Scientist: The target is preprotein translocase subunit SecD from Gemmata: MIALLQASVLAVSSFGFGAPVLADRADEKVKVEFRRAETKNAEGLVEAKVEGTRTKVYLHKEADATNKDIASARVFEDDNKKVLIEVTFTKDGAKKIATLSGEHKGKPVAVVIDGKVVCAPVLRAPLTDKAQISGQFTKDEAEKIVKGLTAS

The starting minibinder is: MKKKYKKQLRALRKVLRKILNAKVYIYADSDGSTFSIFIFYPDDDDDDLPDYFTSTSPKDILKQLYEYFKEEADDPNYKEVLDFLLKLIKEQ

Folding the sequences together gives this model.
Amino acid sequence: MIALLQASVLAVSSFGFGAPVLADRADEKVKVEFRRAETKNAEGLVEAKVEGTRTKVYLHKEADATNKDIASARVFEDDNKKVLIEVTFTKDGAKKIATLSGEHKGKPVAVVIDGKVVCAPVLRAPLTDKAQISGQFTKDEAEKIVKGLTAS
Amino acid sequence: MKKKYKKQLRALRKVLRKILNAKVYIYADSDGSTFSIFIFYPDDDDDDLPDYFTSTSPKDILKQLYEYFKEEADDPNYKEVLDFLLKLIKEQ
Repeated sequence: MIALLQASVLAVSSFGFGAPVLADRADEKVKVEFRRAETKNAEGLVEAKVEGTRTKVYLHKEADATNKDIASARVFEDDNKKVLIEVTFTKDGAKKIATLSGEHKGKPVAVVIDGKVVCAPVLRAPLTDKAQISGQFTKDEAEKIVKGLTAS
Repeated sequence: MKKKYKKQLRALRKVLRKILNAKVYIYADSDGSTFSIFIFYPDDDDDDLPDYFTSTSPKDILKQLYEYFKEEADDPNYKEVLDFLLKLIKEQ
């Protein structure tokens, strides 16, 4: 009788057609980092490739902003149907990012999502309370990222 | 964002796209307090990363672009961009 109960539980699990697996993963936390980067290698920097390109950047080891500095995020598309993620920083996060981008003007800031550099734009002015993330992601991937950025 | 500035920024975007052979995106938040411009260069230039310009003032973002492209003034294509930017700045 005990072996029959184990077999019944396993067989029941195999019929899970009514439970969407994607719904269970909608709340998975996504790690984001904003890191100062350089275009030339130097001691103490970490080499990384920008995803979807052949371009390399050299990251400072410490993240300058992370998930705790993000108040909200949303997905949108530009005129060319390119999927973008807009993040809105917290009040404290916006101050950190404005100072960083002012001191690092004319140099790249890498956006690292789950360990991958998705973009590294060169900042020509200090950031405001918002930043846009451009990457090689579909709309569905971007929605998962947005949900994961503020998951607890 | 005022309707005048939206029209000017769209015209600027069209000129930049043509002259730079680049993808250009202009973003403004819903209350018009911040304007951003991304310039993504063609893939055949491996050393170029995209440029990001942002400001709370449309006039200031035009000045940022002017000062940036001024360094390239010897290129006839960038001279056209600079002339267009000066026109827009005077219209502010």

All structures and binding effects here are computed predictions, not experimental measurements.

Step 1 is K23M, L49W and D51E. K23 has no steady contact, loop residue L49 rests on target T55, V57, P108 and V122, and strand residue D51 salt-bridges target R124. Is this variant a stronger binder?

Colleague: No, it's predicted to be weaker. W49 adds target T39, E51 keeps the bridge and M23 stays free. The contacts don't explain the loss.

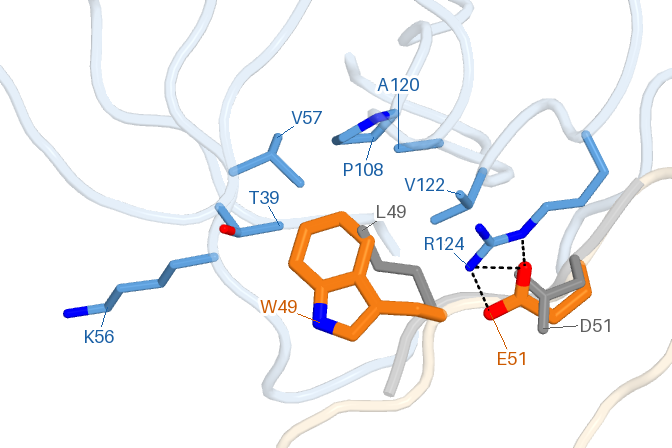
L49W and D51E near target V57, P108 and R124, with old side chains gray, new ones orange and target residues blue. Each close-up shows one of several predicted models, with close polar atoms joined by dashes; the discussion ignores those that don't recur across predictions.

Scientist: Step 2 is R13I, F38L, Y52N and F53H. R13 salt-bridges target D79, F38 touches target Q132, and F53 target R124. Y52 pairs backbones with target V122 and R124 and covers L123 and L127. What affinity change is expected?

Colleague: A large predicted decrease, with no reliable docking. Shrinking several aromatics while removing a bridge probably costs too much.

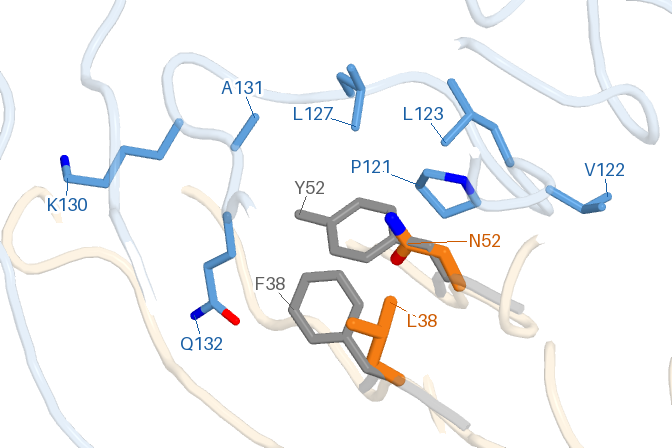
Y52N and F38L, overlaid on the earlier pose, near target L123, L127 and Q132.

Scientist: Step 3 is R17Q, Y25A, D51L and F53T. R17 and Y25 graze target N80 and D78 respectively, while D51 and F53 hold target R124. Gain or loss?

Colleague: Seemingly a large loss, with no dependable placement predicted. That arginine may miss its acidic and aromatic partners.

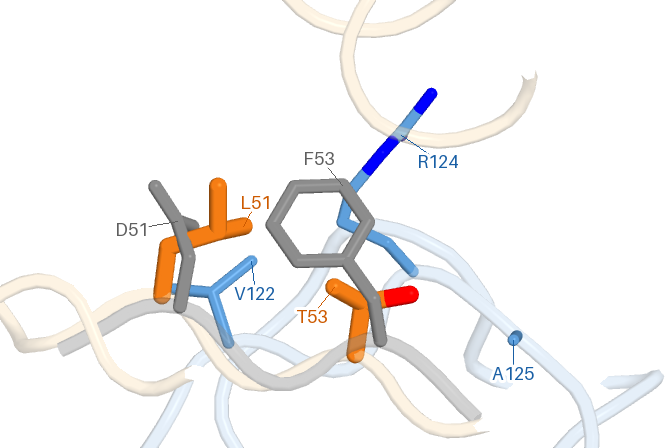
D51L and F53T near target V122 and R124.

Scientist: Step 4 is K23V, Y25F, P50H and Q64R. K23 is free, Y25 grazes target D78, and Q64 brushes target R124 and A125. P50 sits on target P121 and pairs backbones with V122. Does this make the binder less effective?

Colleague: Yes, far less in the prediction, which leaves the pose uncertain. Proline's rigid ring may set up the strand pairing, though it isn't changed alone.

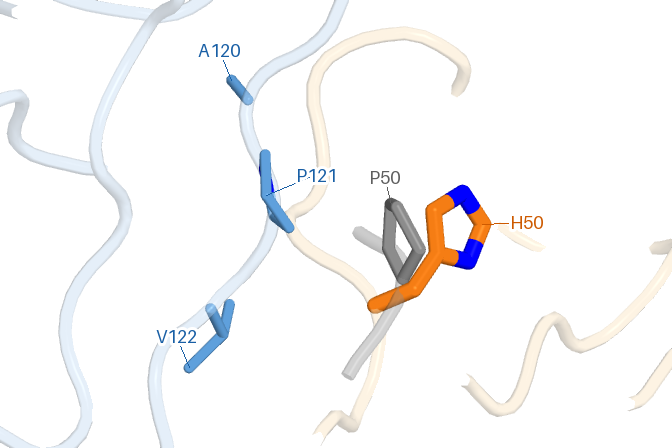
P50H, overlaid on the earlier pose, near target P121 and V122.

Scientist: Step 5 is L49Q, D51N and Y68F. L49 covers the patch around target V57, while D51 and helix residue Y68 meet target R124. Does this make a better binder?

Colleague: No, a worse one as modelled. Q49 leaves for target V50 and A120. F68 still touches target R124, but N51 trades the salt bridge for a hydrogen bond. Lost nonpolar burial and charge pairing are likely costs.

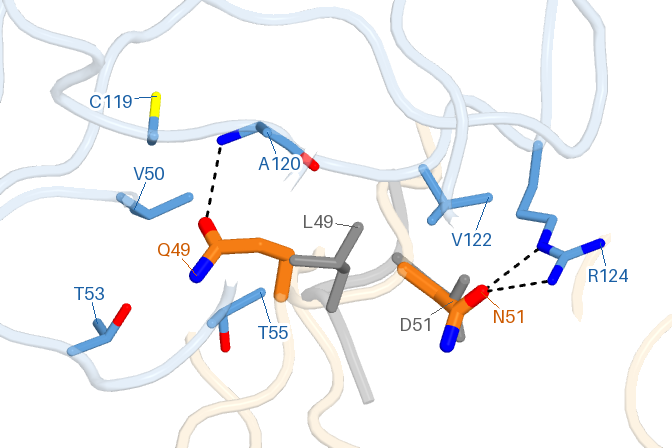
L49Q and D51N near target V50, A120 and R124.

Scientist: Step 6 is R17K, F38Y, L49I and D51W. R17 skims target N80, F38 touches target Q132, L49 covers its patch and D51 bridges target R124. Is this one stronger?

Colleague: No, it's predicted to be much weaker, without a trustworthy pose. Swapping the acid for a bulky ring is the most drastic edit and a plausible cause.

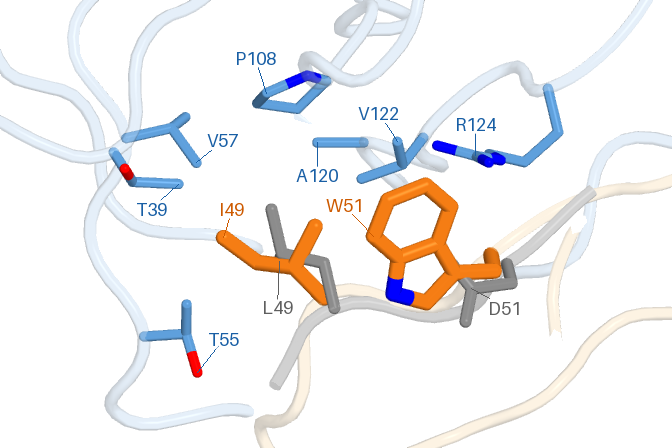
L49I and D51W near target V57, V122 and R124.

Scientist: Step 7 is R13N, L49Y, P50K and F53Q. R13 bridges target D79, L49 and P50 lie along target V122, and F53 leans on target R124. What's the expected change?

Colleague: A steep predicted decrease, with no settled binding mode. Several anchors probably go at once.

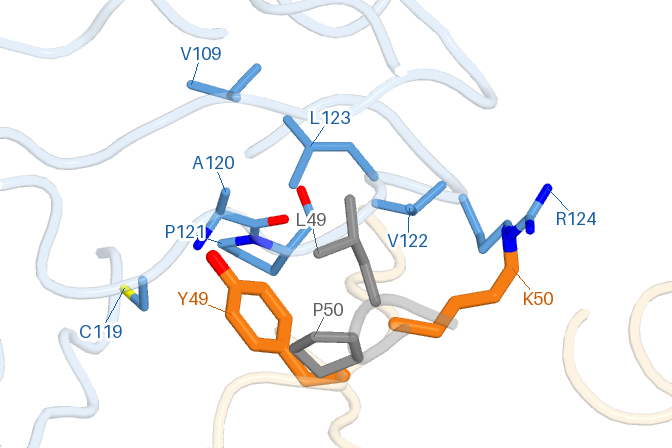
L49Y and P50K, overlaid on the earlier pose, near target P121 and V122.

Scientist: Step 8 is Y25Q, F38L, Y52N and F53W. Y25 grazes target D78, F38 meets target Q132, Y52 covers target L123 and L127, and F53 meets target R124. Gain or loss?

Colleague: A large predicted loss. Q25 hydrogen-bonds to target D78 and W53 keeps target R124. N52 retains the backbone pairing but loses target L127, and L38 only brushes target S134. Pairing seems insufficient without the larger side chains.

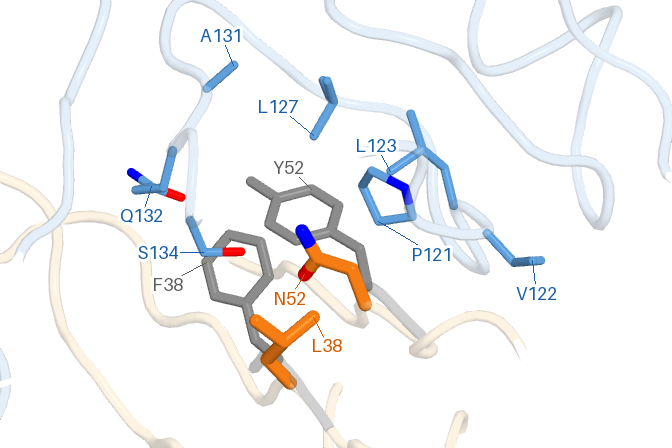
Y52N and F38L near target L123, L127 and S134.

Scientist: Step 9 is Y25I, D46G, D47N and D48N. Strand residue Y25 grazes target D78. Loop residue D46 bridges target R54 and has a backbone hydrogen bond with T55, while D47 and D48 are free. Is the binder less effective?

Colleague: No, it's predicted to be more effective, and replaces the starting design as the reference. I25 nestles against target D78, K82 and L84. G46 loses the bridge but pairs backbones with target T55, which both asparagines brush. Binder S33 and T34 gain target K130, and binder S36 hydrogen-bonds to target Q132. Isoleucine's fit and a less self-repelling loop may both help.

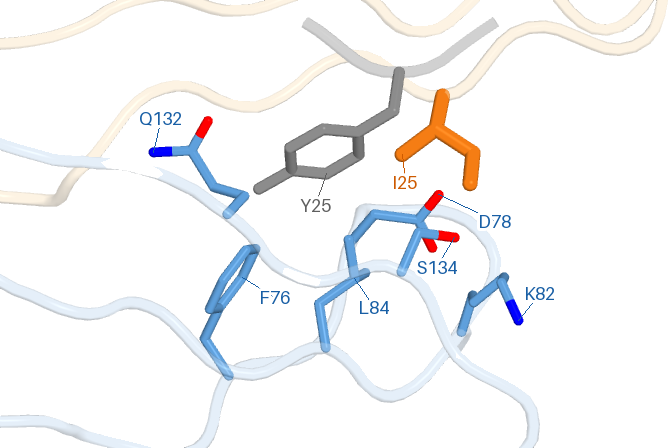
Y25I near target D78, K82 and L84.

Scientist: Step 10 is Y27R, T34V and T56Q. In the new reference, strand residue Y27 hydrogen-bonds to target R74 and E86 and lies on F76 and Q132. Binder T34 and T56 touch target K130 and T128 respectively. A better binder?

Colleague: No, far worse as modelled. R27 keeps target F76 and Q132 but loses R74 and E86, while V34 and Q56 disengage. Arginine probably can't match a flat ring with a hydroxyl.

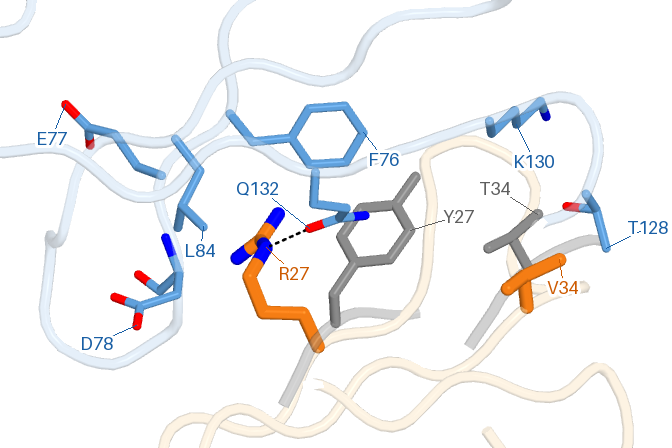
Y27R and T34V near target F76, K130 and Q132.

Scientist: Step 11 is Y27R, F40W and F84L. Y27 lies on target F76, F40 skims target S134 and binder F84 has no contact. Is it stronger?

Colleague: No, weaker by prediction. The pose shifts: R27 bridges target D78, but binder R10 and R13 lose target D79. Neither other new residue makes contact. Tyrosine may help hold the alignment.

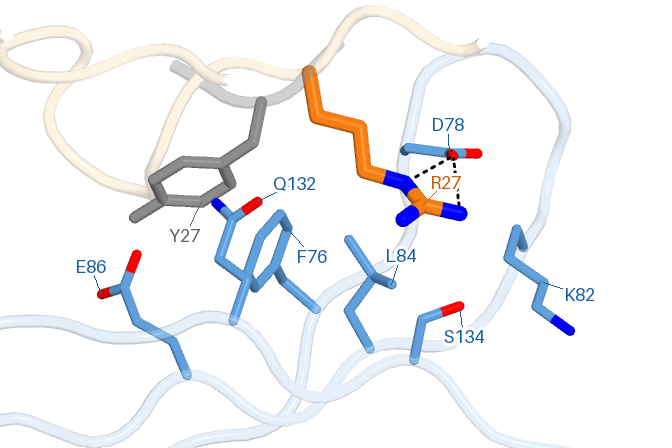
Y27R near target F76, D78 and L84.

Scientist: Step 12 is Y27K, S30V, Y68F and L86E. Y27 bonds to target R74 and E86, S30 grazes that arginine, Y68 touches target R124 and L86 is free. What change is expected?

Colleague: A predicted decrease. K27 bridges target E86 but sits near R74, where repulsion may offset the benefit. F68 keeps its contact, and the other two make none.

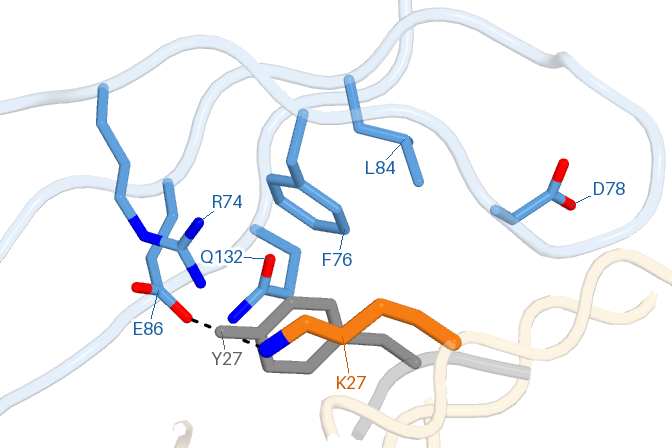
Y27K near target R74, F76 and E86.

Scientist: Step 13 is S36A, T54Q and T56Q. S36 hydrogen-bonds to target Q132, while binder T54 and T56 touch target L127 and T128 respectively. Gain or loss?

Colleague: Seemingly a wash in the prediction, so the reference stays. A36 and Q56 only graze the target, while Q54 keeps target L127 and bonds to the K130 backbone. The changes may cancel.

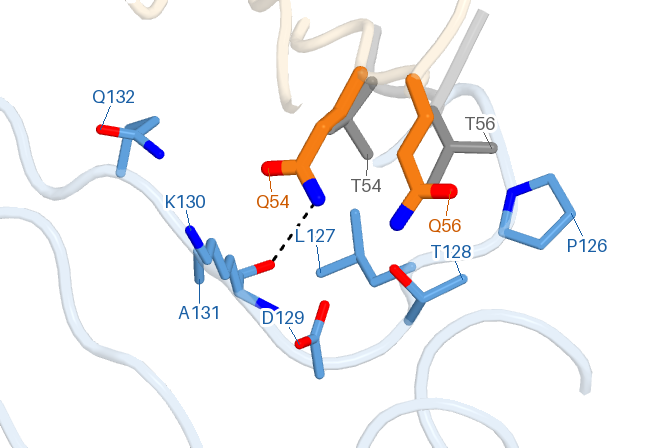
T54Q and T56Q near target L127, T128 and K130.

Scientist: Step 14 is P50V, Y52L and F53Y. P50 sits on target P121 and F53 on target R124. Y52 spans target P121, L123 and L127 and hydrogen-bonds to Q132. Is the binder less effective?

Colleague: Yes, far less as computed, with no credible pose. The paired strand probably needs particular shapes, beyond being nonpolar.

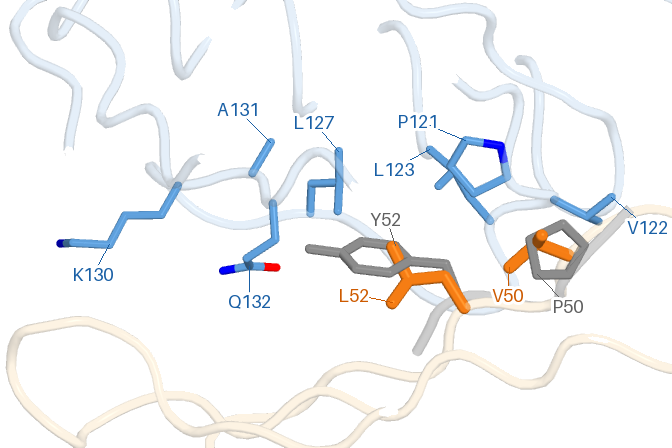
Y52L and P50V near target P121, L123 and Q132.

Scientist: Step 15 is M1S, T34V and P58L. Loop residue T34 touches target K130, while M1 and helix residue P58 have no contact. Does this make a better binder?

Colleague: Yes, the prediction says so, and it becomes the reference. V34 still rests on target K130, and S1 and L58 stay free. Binder D29 loses a bridge to that lysine but also its repulsive approach to target E86. That relief, or a steadier helix without proline, might help, but the contacts don't settle it.

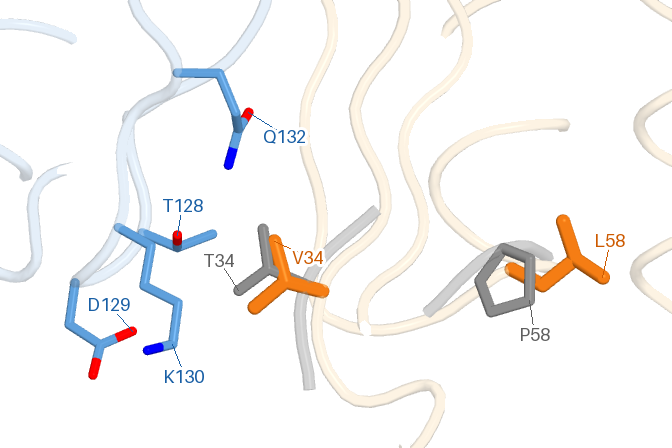
T34V and P58L near target K130 and Q132.

Scientist: Step 16 is K2Q, G32E and Q64D. K2 and G32 are free, and Q64 skims target A125. Is this stronger?

Colleague: No, it's predicted to be weaker. Their contacts hardly change, but binder Y27 loses target E86. Replacing glycine may reshape the nearby loop.

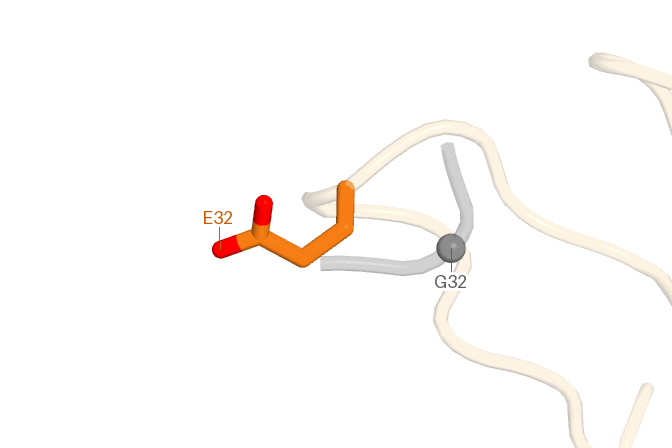
G32E, with the old binder overlaid on the new pose and no target residue close enough to draw.

Scientist: Step 17 is V34S, S36T and Q64V. V34 touches target K130, S36 bonds to target Q132, and Q64 skims target A125. What's the expected change?

Colleague: A predicted decrease. S34 lets go, T36 keeps the bond and V64 brushes target R124. Binder Y27 loses target E86 and Q132, a plausible cost.

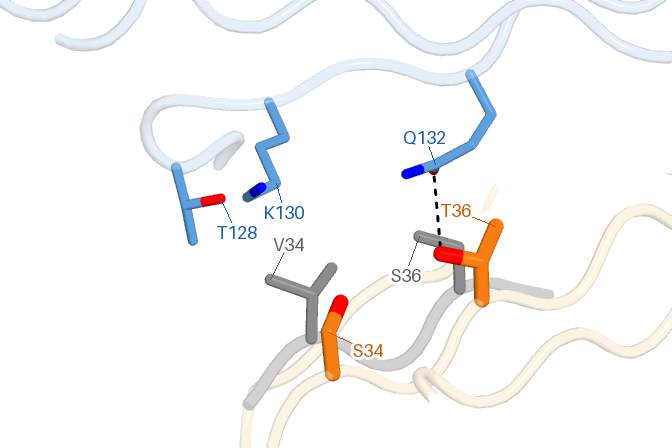
S36T and V34S near target K130 and Q132.

Scientist: Which design is best overall?

Colleague: The one from step 15, carrying M1S, Y25I, T34V, D46G, D47N, D48N and P58L. It is predicted to bind far better than the start: SKKKYKKQLRALRKVLRKILNAKVIIYADSDGSVFSIFIFYPDDDGNNLPDYFTSTSLKDILKQLYEYFKEEADDPNYKEVLDFLLKLIKEQ

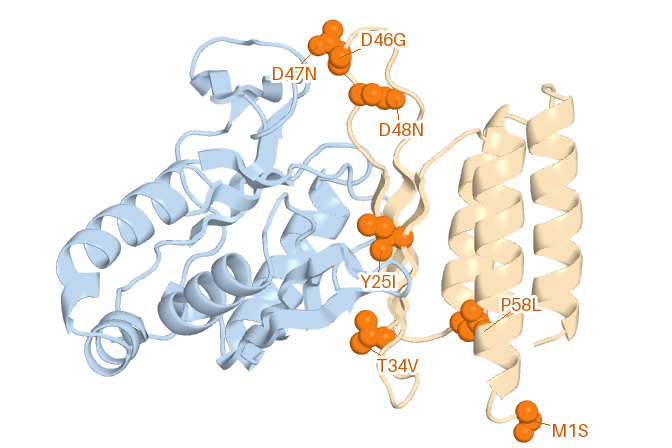
The final complex, target pale blue and binder pale orange, with side chains that differ from the start as orange spheres.

Scientist: What does this target want from a binder?

Colleague: The predictions favor a strand paired with target V122 and R124, with rigid P50 on target P121 and aromatic Y52 over target L123 and L127. Target R124 suits acidic D51 flanked by aromatic F53 and Y68. L49 supplies a medium nonpolar side chain for the patch around target V57.

On the target's sheet, they favor branched I25 against L84, Y27 on F76 with its hydroxyl between R74 and E86, and aromatic F38 beside Q132. Binder R13 supplies a positive charge for target D79, V34 covers target K130, and a less acidic loop with G46 meets target T55.

They disfavor positive charge at binder position 27, losing the acid at 51, shrinking 38 or 52, and replacing P50. Since edits always come in groups, each single-position preference remains an inference.